# A nanobody against a response regulator domain, swap by swap

The starting design was a nanobody that met a response regulatory domain-containing protein from Pseudomonadota with all three CDRs and part of its framework. Every structure and binding outcome here was computed, and nothing was measured.

Target: MKLLLAEDDLRNRDMLSRRLRRRGLDVIEAVDGLEAVSAAQQSSPDIILMDLAMPNMNGWDAIERIRSHDVSTPIIVLTAHSLNGERARALSLGAQAYLTKPVDFDALLDTLEKLANP

Starting nanobody: QVQLQESGGGLVQAGGSLRLSCAASGNISTLVIVGWYRQAPGKERELVASITIDGKTNYADSVKGRFTISRDNAKNTVYLQMNSLKPEDTAVYYCAANALVPSSDSPIGYITELYWGQGTQVTVSS

Structure prediction before any mutation:
């Protein structure tokens, strides 16, 4: 399974990538929304992990751009806030799941399993 | 519960037109983003057109100017008008949708789920 991880914080990105790779997952990293959009098109990931607060292009704009070319790839939003307004907005842009940071790795794995094996 | 049903495919001569429909049924609040994909024999599935909840459209370069996607929110239906058809448009066409569906497990009362139709064949003869 190939994942795209879009996260601008090096420490968080490196930690998540290492843990995911130890589980046998193939991880493509993006440091901002522009890289995420480009990588989503070029690498055809199975699932996208998208942080909302990123430089150059935030995760909201990245989701919208990805969805203009890809309706079906599952998107999991990662955010520092568990606000119902943000959850509703993410769903209305076509995201499938919403997880708060710091990411609970067991919850992330459960979400990945559900979205990979519907 | 929720199902997408494509219709409108068939055999047409080059230069002709077809109109595909994708009707959603079941417990749906709304269609968020809908796309038409196609898969020709021996090729990978590709997105040809998409439409968002607020009506923004996108098209693959190969179909721009010939295909038009539209939606009828009252019927939960999305259409693909295909004009000036070419033999290379021959494929199985699938609709895919992100839909808001009611869910008591969500604090906001709904979730987004992905659905696929079963496909409809379009054959364009030269």

Numbering runs sequentially along each chain, without an antibody scheme. The binder's Tyr37 and Asn98 hydrogen-bonded to the backbone of the target's Val71, in a loop. CDR2 lay along the preceding helix, where binder Lys56 formed a salt bridge with target Glu64. CDR3 covered another helix, around the target's Arg87 and Leu91. Each round changed the incumbent, the best design up to that point.

## CDR2 and its neighbouring loops

Round 1 tried T52N in CDR2, where Thr52 had no consistent contact. It ranked higher and became the incumbent. Asn52 just reached the target's Glu64, and the binder's Leu47 settled against target Val71. The slightly longer polar side chain may have suited this acidic edge, though so faint a contact explained little.

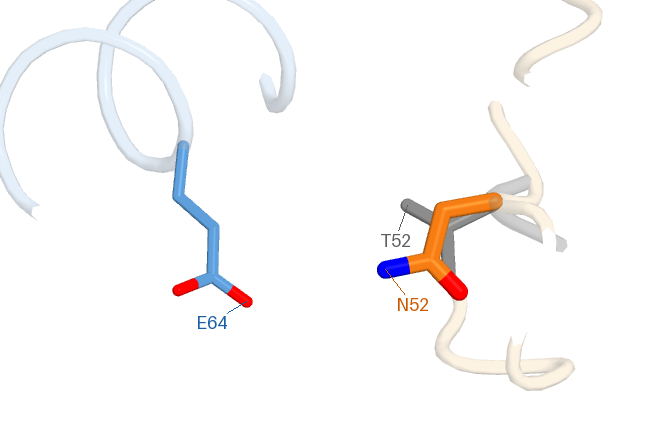
T52N near the target's Glu64, with the old side chain gray, the new one orange and target residues blue. Each close-up shows one of several predicted models, with close polar atoms joined by dashes; only those that persist from model to model count as bonds in the text.

Round 2 combined I108S and Y110M in CDR3. Ile108 had rested on the target's Asn84, Arg87 and Ala88, while Tyr110 grazed Ala88 and Leu91. The pair ranked lower. Both replacements made only glancing contacts, so lost helix coverage was a plausible cause, though neither swap was tested alone.

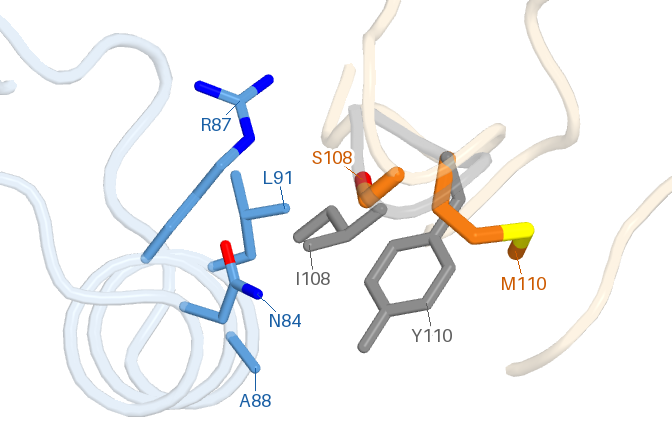
I108S and Y110M beside the target's Asn84, Arg87, Ala88 and Leu91.

Round 3 made I33K in CDR1, whose Ile33 sat against the target's Arg67 and Val71. This was predicted to be severely damaging, and no reliable binding arrangement emerged. A positive charge beside an arginine and a nonpolar valine was probably a poor substitute for isoleucine's hydrocarbon surface.

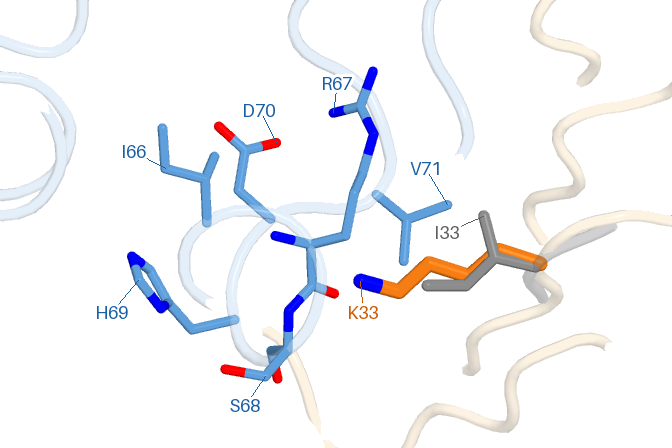
I33K laid onto the earlier pose, by target residues Ile66 through Val71.

Round 4 paired N58R in CDR2 with P107L in CDR3. Asn58 had touched the target's Ser68, and Pro107 its Arg87. The variant ranked far lower and could not be placed with confidence. Removing proline may have loosened the loop, but the swaps' effects could not be separated.

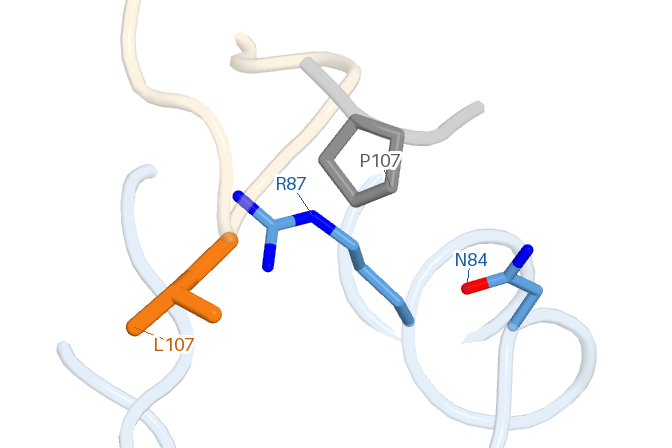
P107L laid onto the earlier pose, near the target's Asn84 and Arg87.

Round 5 took N58R with N52G, replacing the asparagines that touched the target's Ser68 and brushed its Glu64, respectively. The combination ranked lower. Arg58 formed a salt bridge with Glu64, but Gly52 held no contact and the pose shifted. Binder Ile33 left target Arg67, and binder Thr112 left target Leu91, losses that may have outweighed the charge pair.

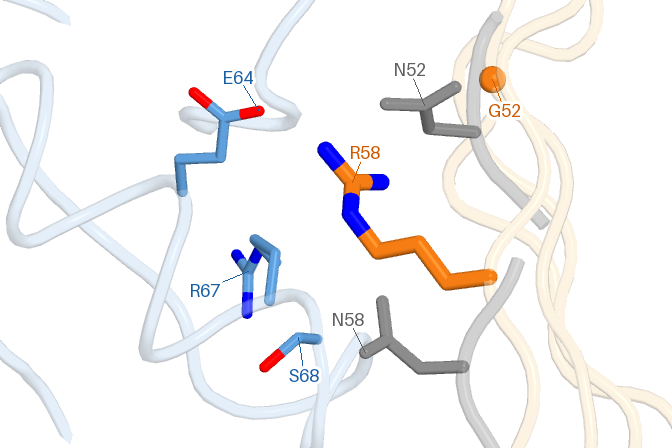
N58R and N52G with the target's Glu64, Arg67 and Ser68.

## Around the target's Ser92 and Val71

Round 6 tested V32T in CDR1, where Val32 leaned on the target's Ser92. The swap was predicted to be advantageous and was carried forward. Thr32 kept that contact, and binder Tyr37 gained packing against target Val71. Threonine has valine's shape with a hydroxyl replacing a methyl, which plausibly suited the polar end of this helix.

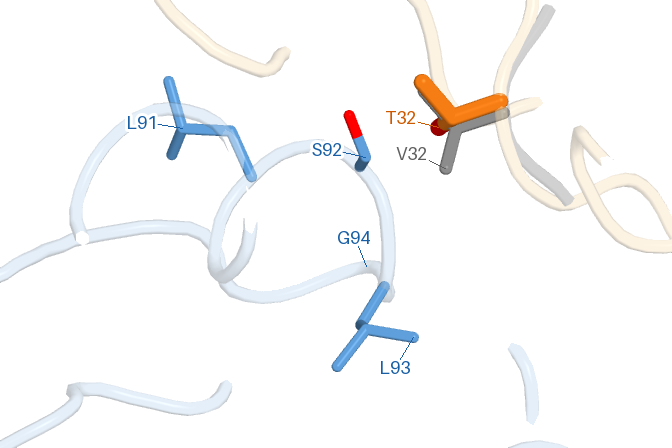
V32T beside the target's Leu91, Ser92, Leu93 and Gly94.

Round 7 brought together I53K in CDR2 and I108L in CDR3. Ile53 had skimmed the target's Ser92, and Ile108 covered its Asn84, Arg87 and Ala88. Together they ranked lower. Lys53 rested on Ser92 and Leu108 kept isoleucine's partners, so the contacts did not explain the drop.

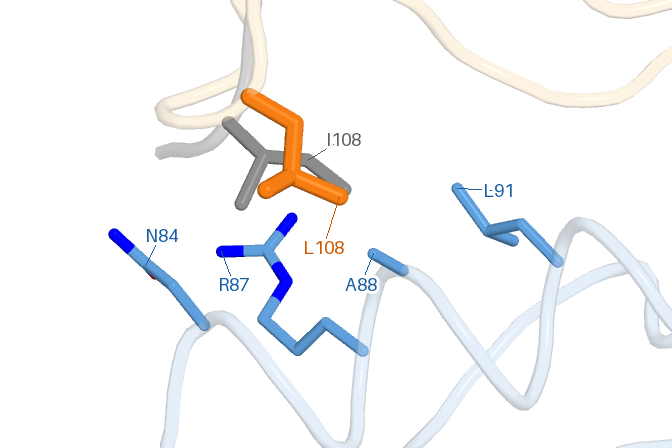
I108L against the target's Asn84, Arg87, Ala88 and Leu91.

Round 8 joined V34L in CDR1 to N58E. Val34 had lightly touched the target's Val71, and Asn58 its Ser68. The prediction was heavily damaging, with no dependable pose. Leucine might have crowded the nanobody's core, or glutamate might have repelled the target's Glu64.

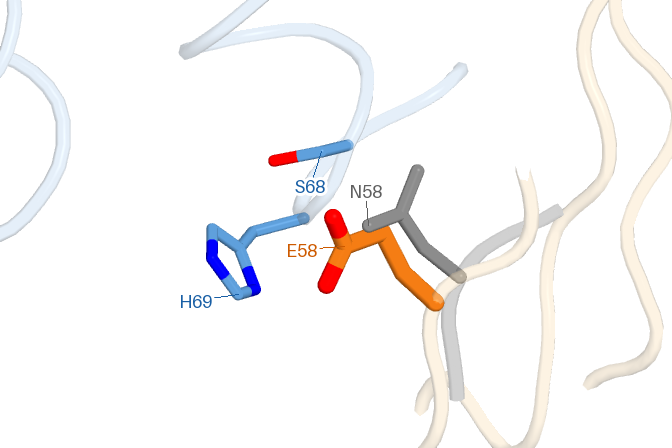
N58E near the target's Ser68 and His69.

## CDR3 and the target's helices and strand

Round 9 introduced L100P and G109R, both in CDR3. Leu100 had lain against the target's Leu91, while Gly109 had no regular partner. This design ranked higher and took over as incumbent. Pro100 stayed on Leu91, and Arg109 made a backbone-to-backbone hydrogen bond with target Tyr98, in a strand, plus a hydrogen bond to target Thr111.

Elsewhere, binder Thr32 moved from target Ser92 to bond with the Leu91 backbone, and binder Pro107 left target Arg87. CDR3 appeared to have resettled along the strand, perhaps because both swaps restricted its flexibility. Neither could take sole credit.

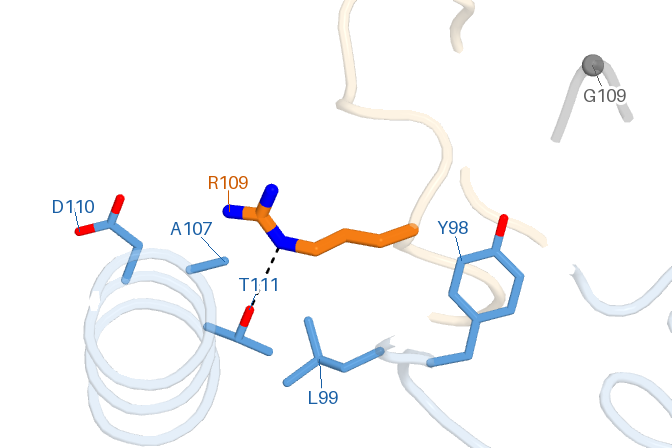
G109R with the old binder laid onto the new pose, near the target's Tyr98, Leu99 and Thr111.

Round 10 examined I111R in CDR3. The incumbent's Ile111 nestled among the target's Leu83, Ala90, Leu91, Gln96, Ala97 and Tyr98, pairing backbones with Gln96. The swap ranked much lower. Arg111 abandoned that site for target Lys114, and nearby hydrogen bonds disappeared. The largely nonpolar pocket probably could not accommodate a long, charged side chain.

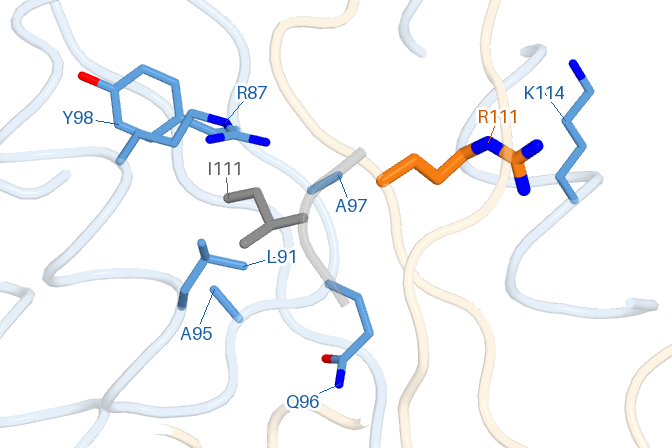
I111R among the target's Leu91, Gln96, Tyr98 and Lys114.

Round 11 tried D54K in CDR2, where Asp54 only grazed the target's Ser92. It was predicted to be tolerated, and the incumbent stayed. Lys54 found no lasting partner, suggesting that charge mattered little at this edge.

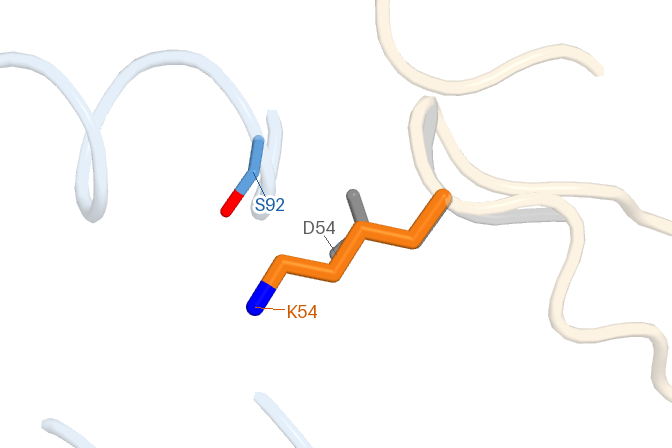
D54K near the target's Ser92.

Round 12 made I111T, again replacing the isoleucine between the target's Leu91 and Tyr98. A far lower rank followed. Thr111 stayed in the pocket and hydrogen-bonded to the backbone of target Ala95 and Gln96, but no longer reached Leu83 or Ala97. The new bonds apparently could not replace the missing nonpolar bulk.

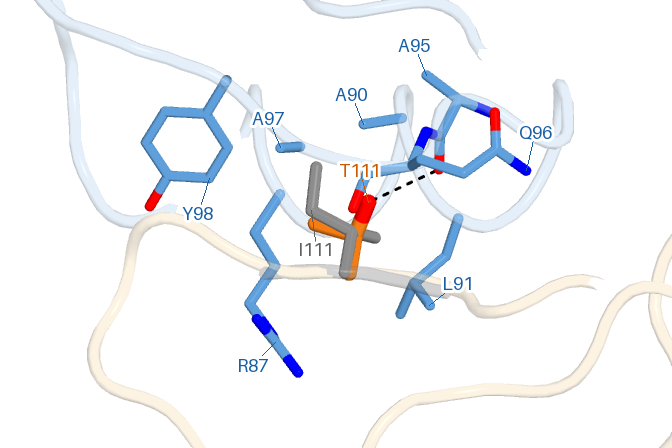
I111T with the target's Ala90, Leu91, Ala95, Gln96 and Tyr98.

Round 13 tested R109M, at the arginine bonded to the target's Tyr98 and Thr111. The predicted effect was damaging. Met109 kept the backbone pairing and lay against Tyr98, but lost the Thr111 bond, while the binder's Ile111 slipped off target Leu83. Arginine's polar tip thus seemed to help position the loop.

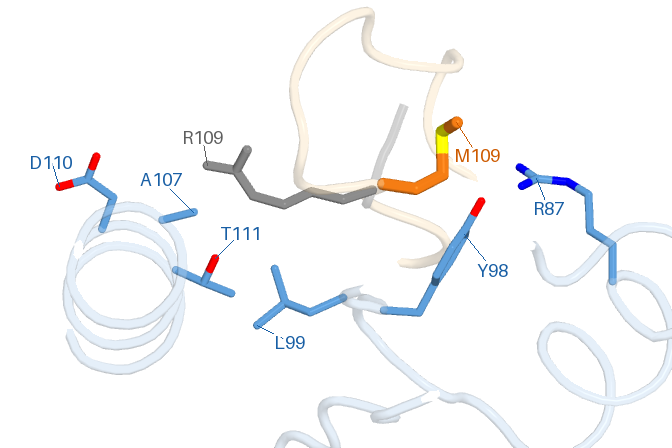
R109M beside the target's Tyr98, Asp110 and Thr111.

Round 14 put I111E into the pocket lined by the target's Leu83, Ala90 and Leu91. It ranked far below the incumbent. Glu111 formed a salt bridge with target Arg87 but gave up most of the nonpolar packing. As with arginine and threonine, failing to fill the pocket was the likely cost.

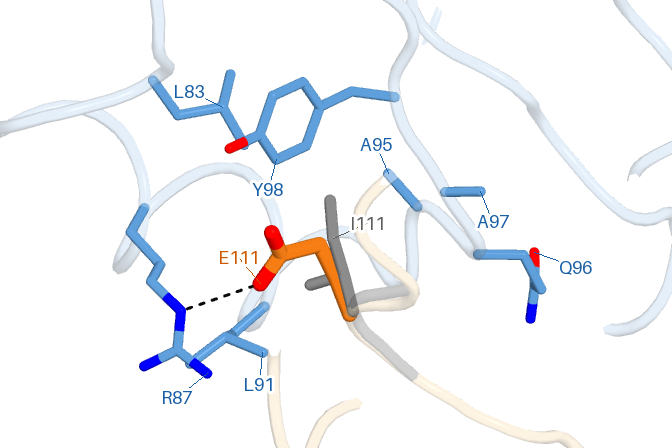
I111E with the target's Leu83, Arg87, Leu91 and Tyr98.

Round 15 tried T112L in CDR3. Thr112 had touched the target's Leu91 and hydrogen-bonded to Ala95 and Gln96. The rank was essentially unchanged, so threonine remained. Leu112 kept the backbone pairing with Gln96 and spread over target Gly94 and Ala95, perhaps offsetting the lost side-chain bonds.

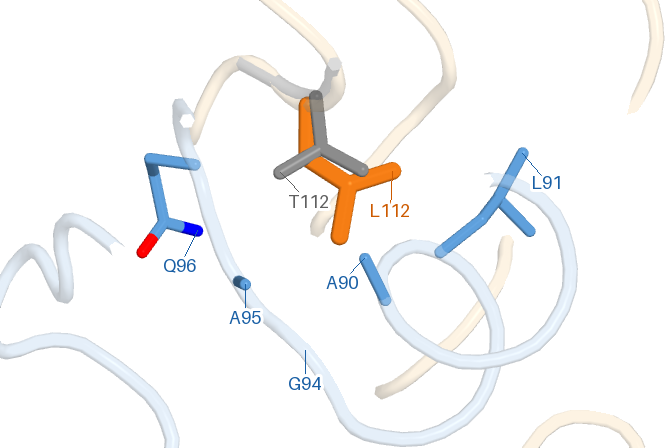
T112L against the target's Leu91, Gly94, Ala95 and Gln96.

## The base of CDR3 and the tip of CDR2

Round 16 made N98H in CDR3, where Asn98 touched the target's Gly94 and bonded to Gln96 and the Val71 backbone. The swap was predicted to be tolerated but was not kept. His98 lost the Gln96 bond while preserving the other contacts, probably because histidine can also donate a hydrogen bond to the backbone.

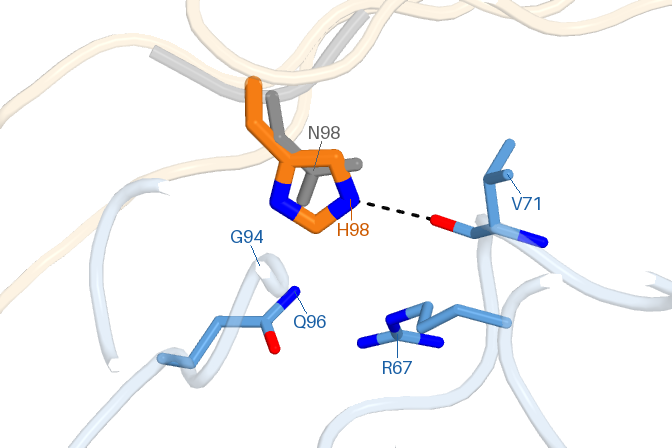
N98H near the target's Val71, Gly94 and Gln96.

Round 17 tested I53V in CDR2, where Ile53 now rested on the target's Ser92. It ranked about level with the incumbent, which stayed. Val53 made the same contact, so isoleucine's extra carbon seemed dispensable.

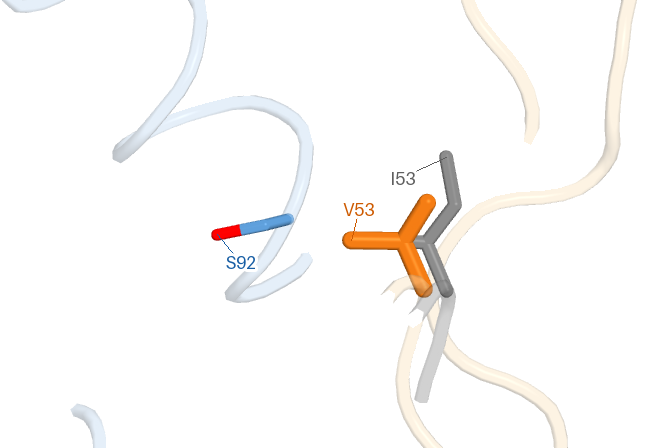
I53V beside the target's Ser92.

Round 18 tried E113R in CDR3, whose Glu113 had no persistent contact. The ranking scarcely moved, and the swap was not adopted. Arg113 also stayed clear of the target, which likely explained why reversing the charge did so little.

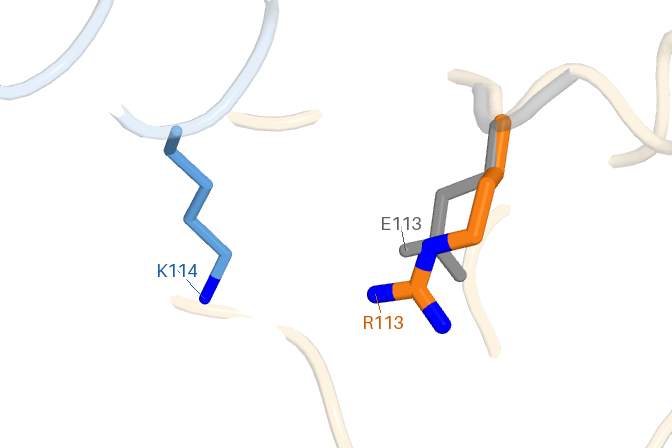
E113R with the target's Lys114.

## The interface as a whole

The best design came from round 9 and carried V32T, T52N, L100P and G109R. It ranked far higher than the start, with a confidently predicted interface.

Final nanobody: QVQLQESGGGLVQAGGSLRLSCAASGNISTLTIVGWYRQAPGKERELVASINIDGKTNYADSVKGRFTISRDNAKNTVYLQMNSLKPEDTAVYYCAANAPVPSSDSPIRYITELYWGQGTQVTVSS

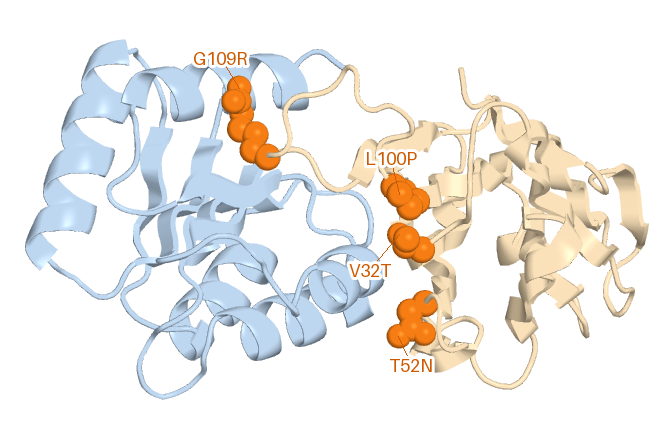
The final complex, with the target pale blue, the binder pale orange and side chains that differ from the start as orange spheres.

The predictions most clearly favored a nonpolar side chain like isoleucine at binder position 111, filling the target's pocket around Leu83, Leu91 and Tyr98. Beside it, they favored backbone pairing with target Gln96 and Tyr98, and arginine at binder position 109 reaching target Thr111, in a loop that also carried Pro100. Around the target's Val71, the preferred arrangement had nonpolar packing from binder Ile33 and hydrogen bonds from binder Tyr37 and Asn98, although histidine also served at 98. Small polar residues were favored at binder positions 32 and 52, namely threonine and asparagine.

Binder positions 54, 112 and 113 accepted quite different side chains, and 53 accepted valine. The things to avoid were charged or small polar residues at binder position 111, lysine at 33, and new salt bridges gained at the expense of packing. Swaps at 58 and 108 also ranked lower, but only ever in pairs, so the case for keeping Asn58 and Ile108 remained tentative.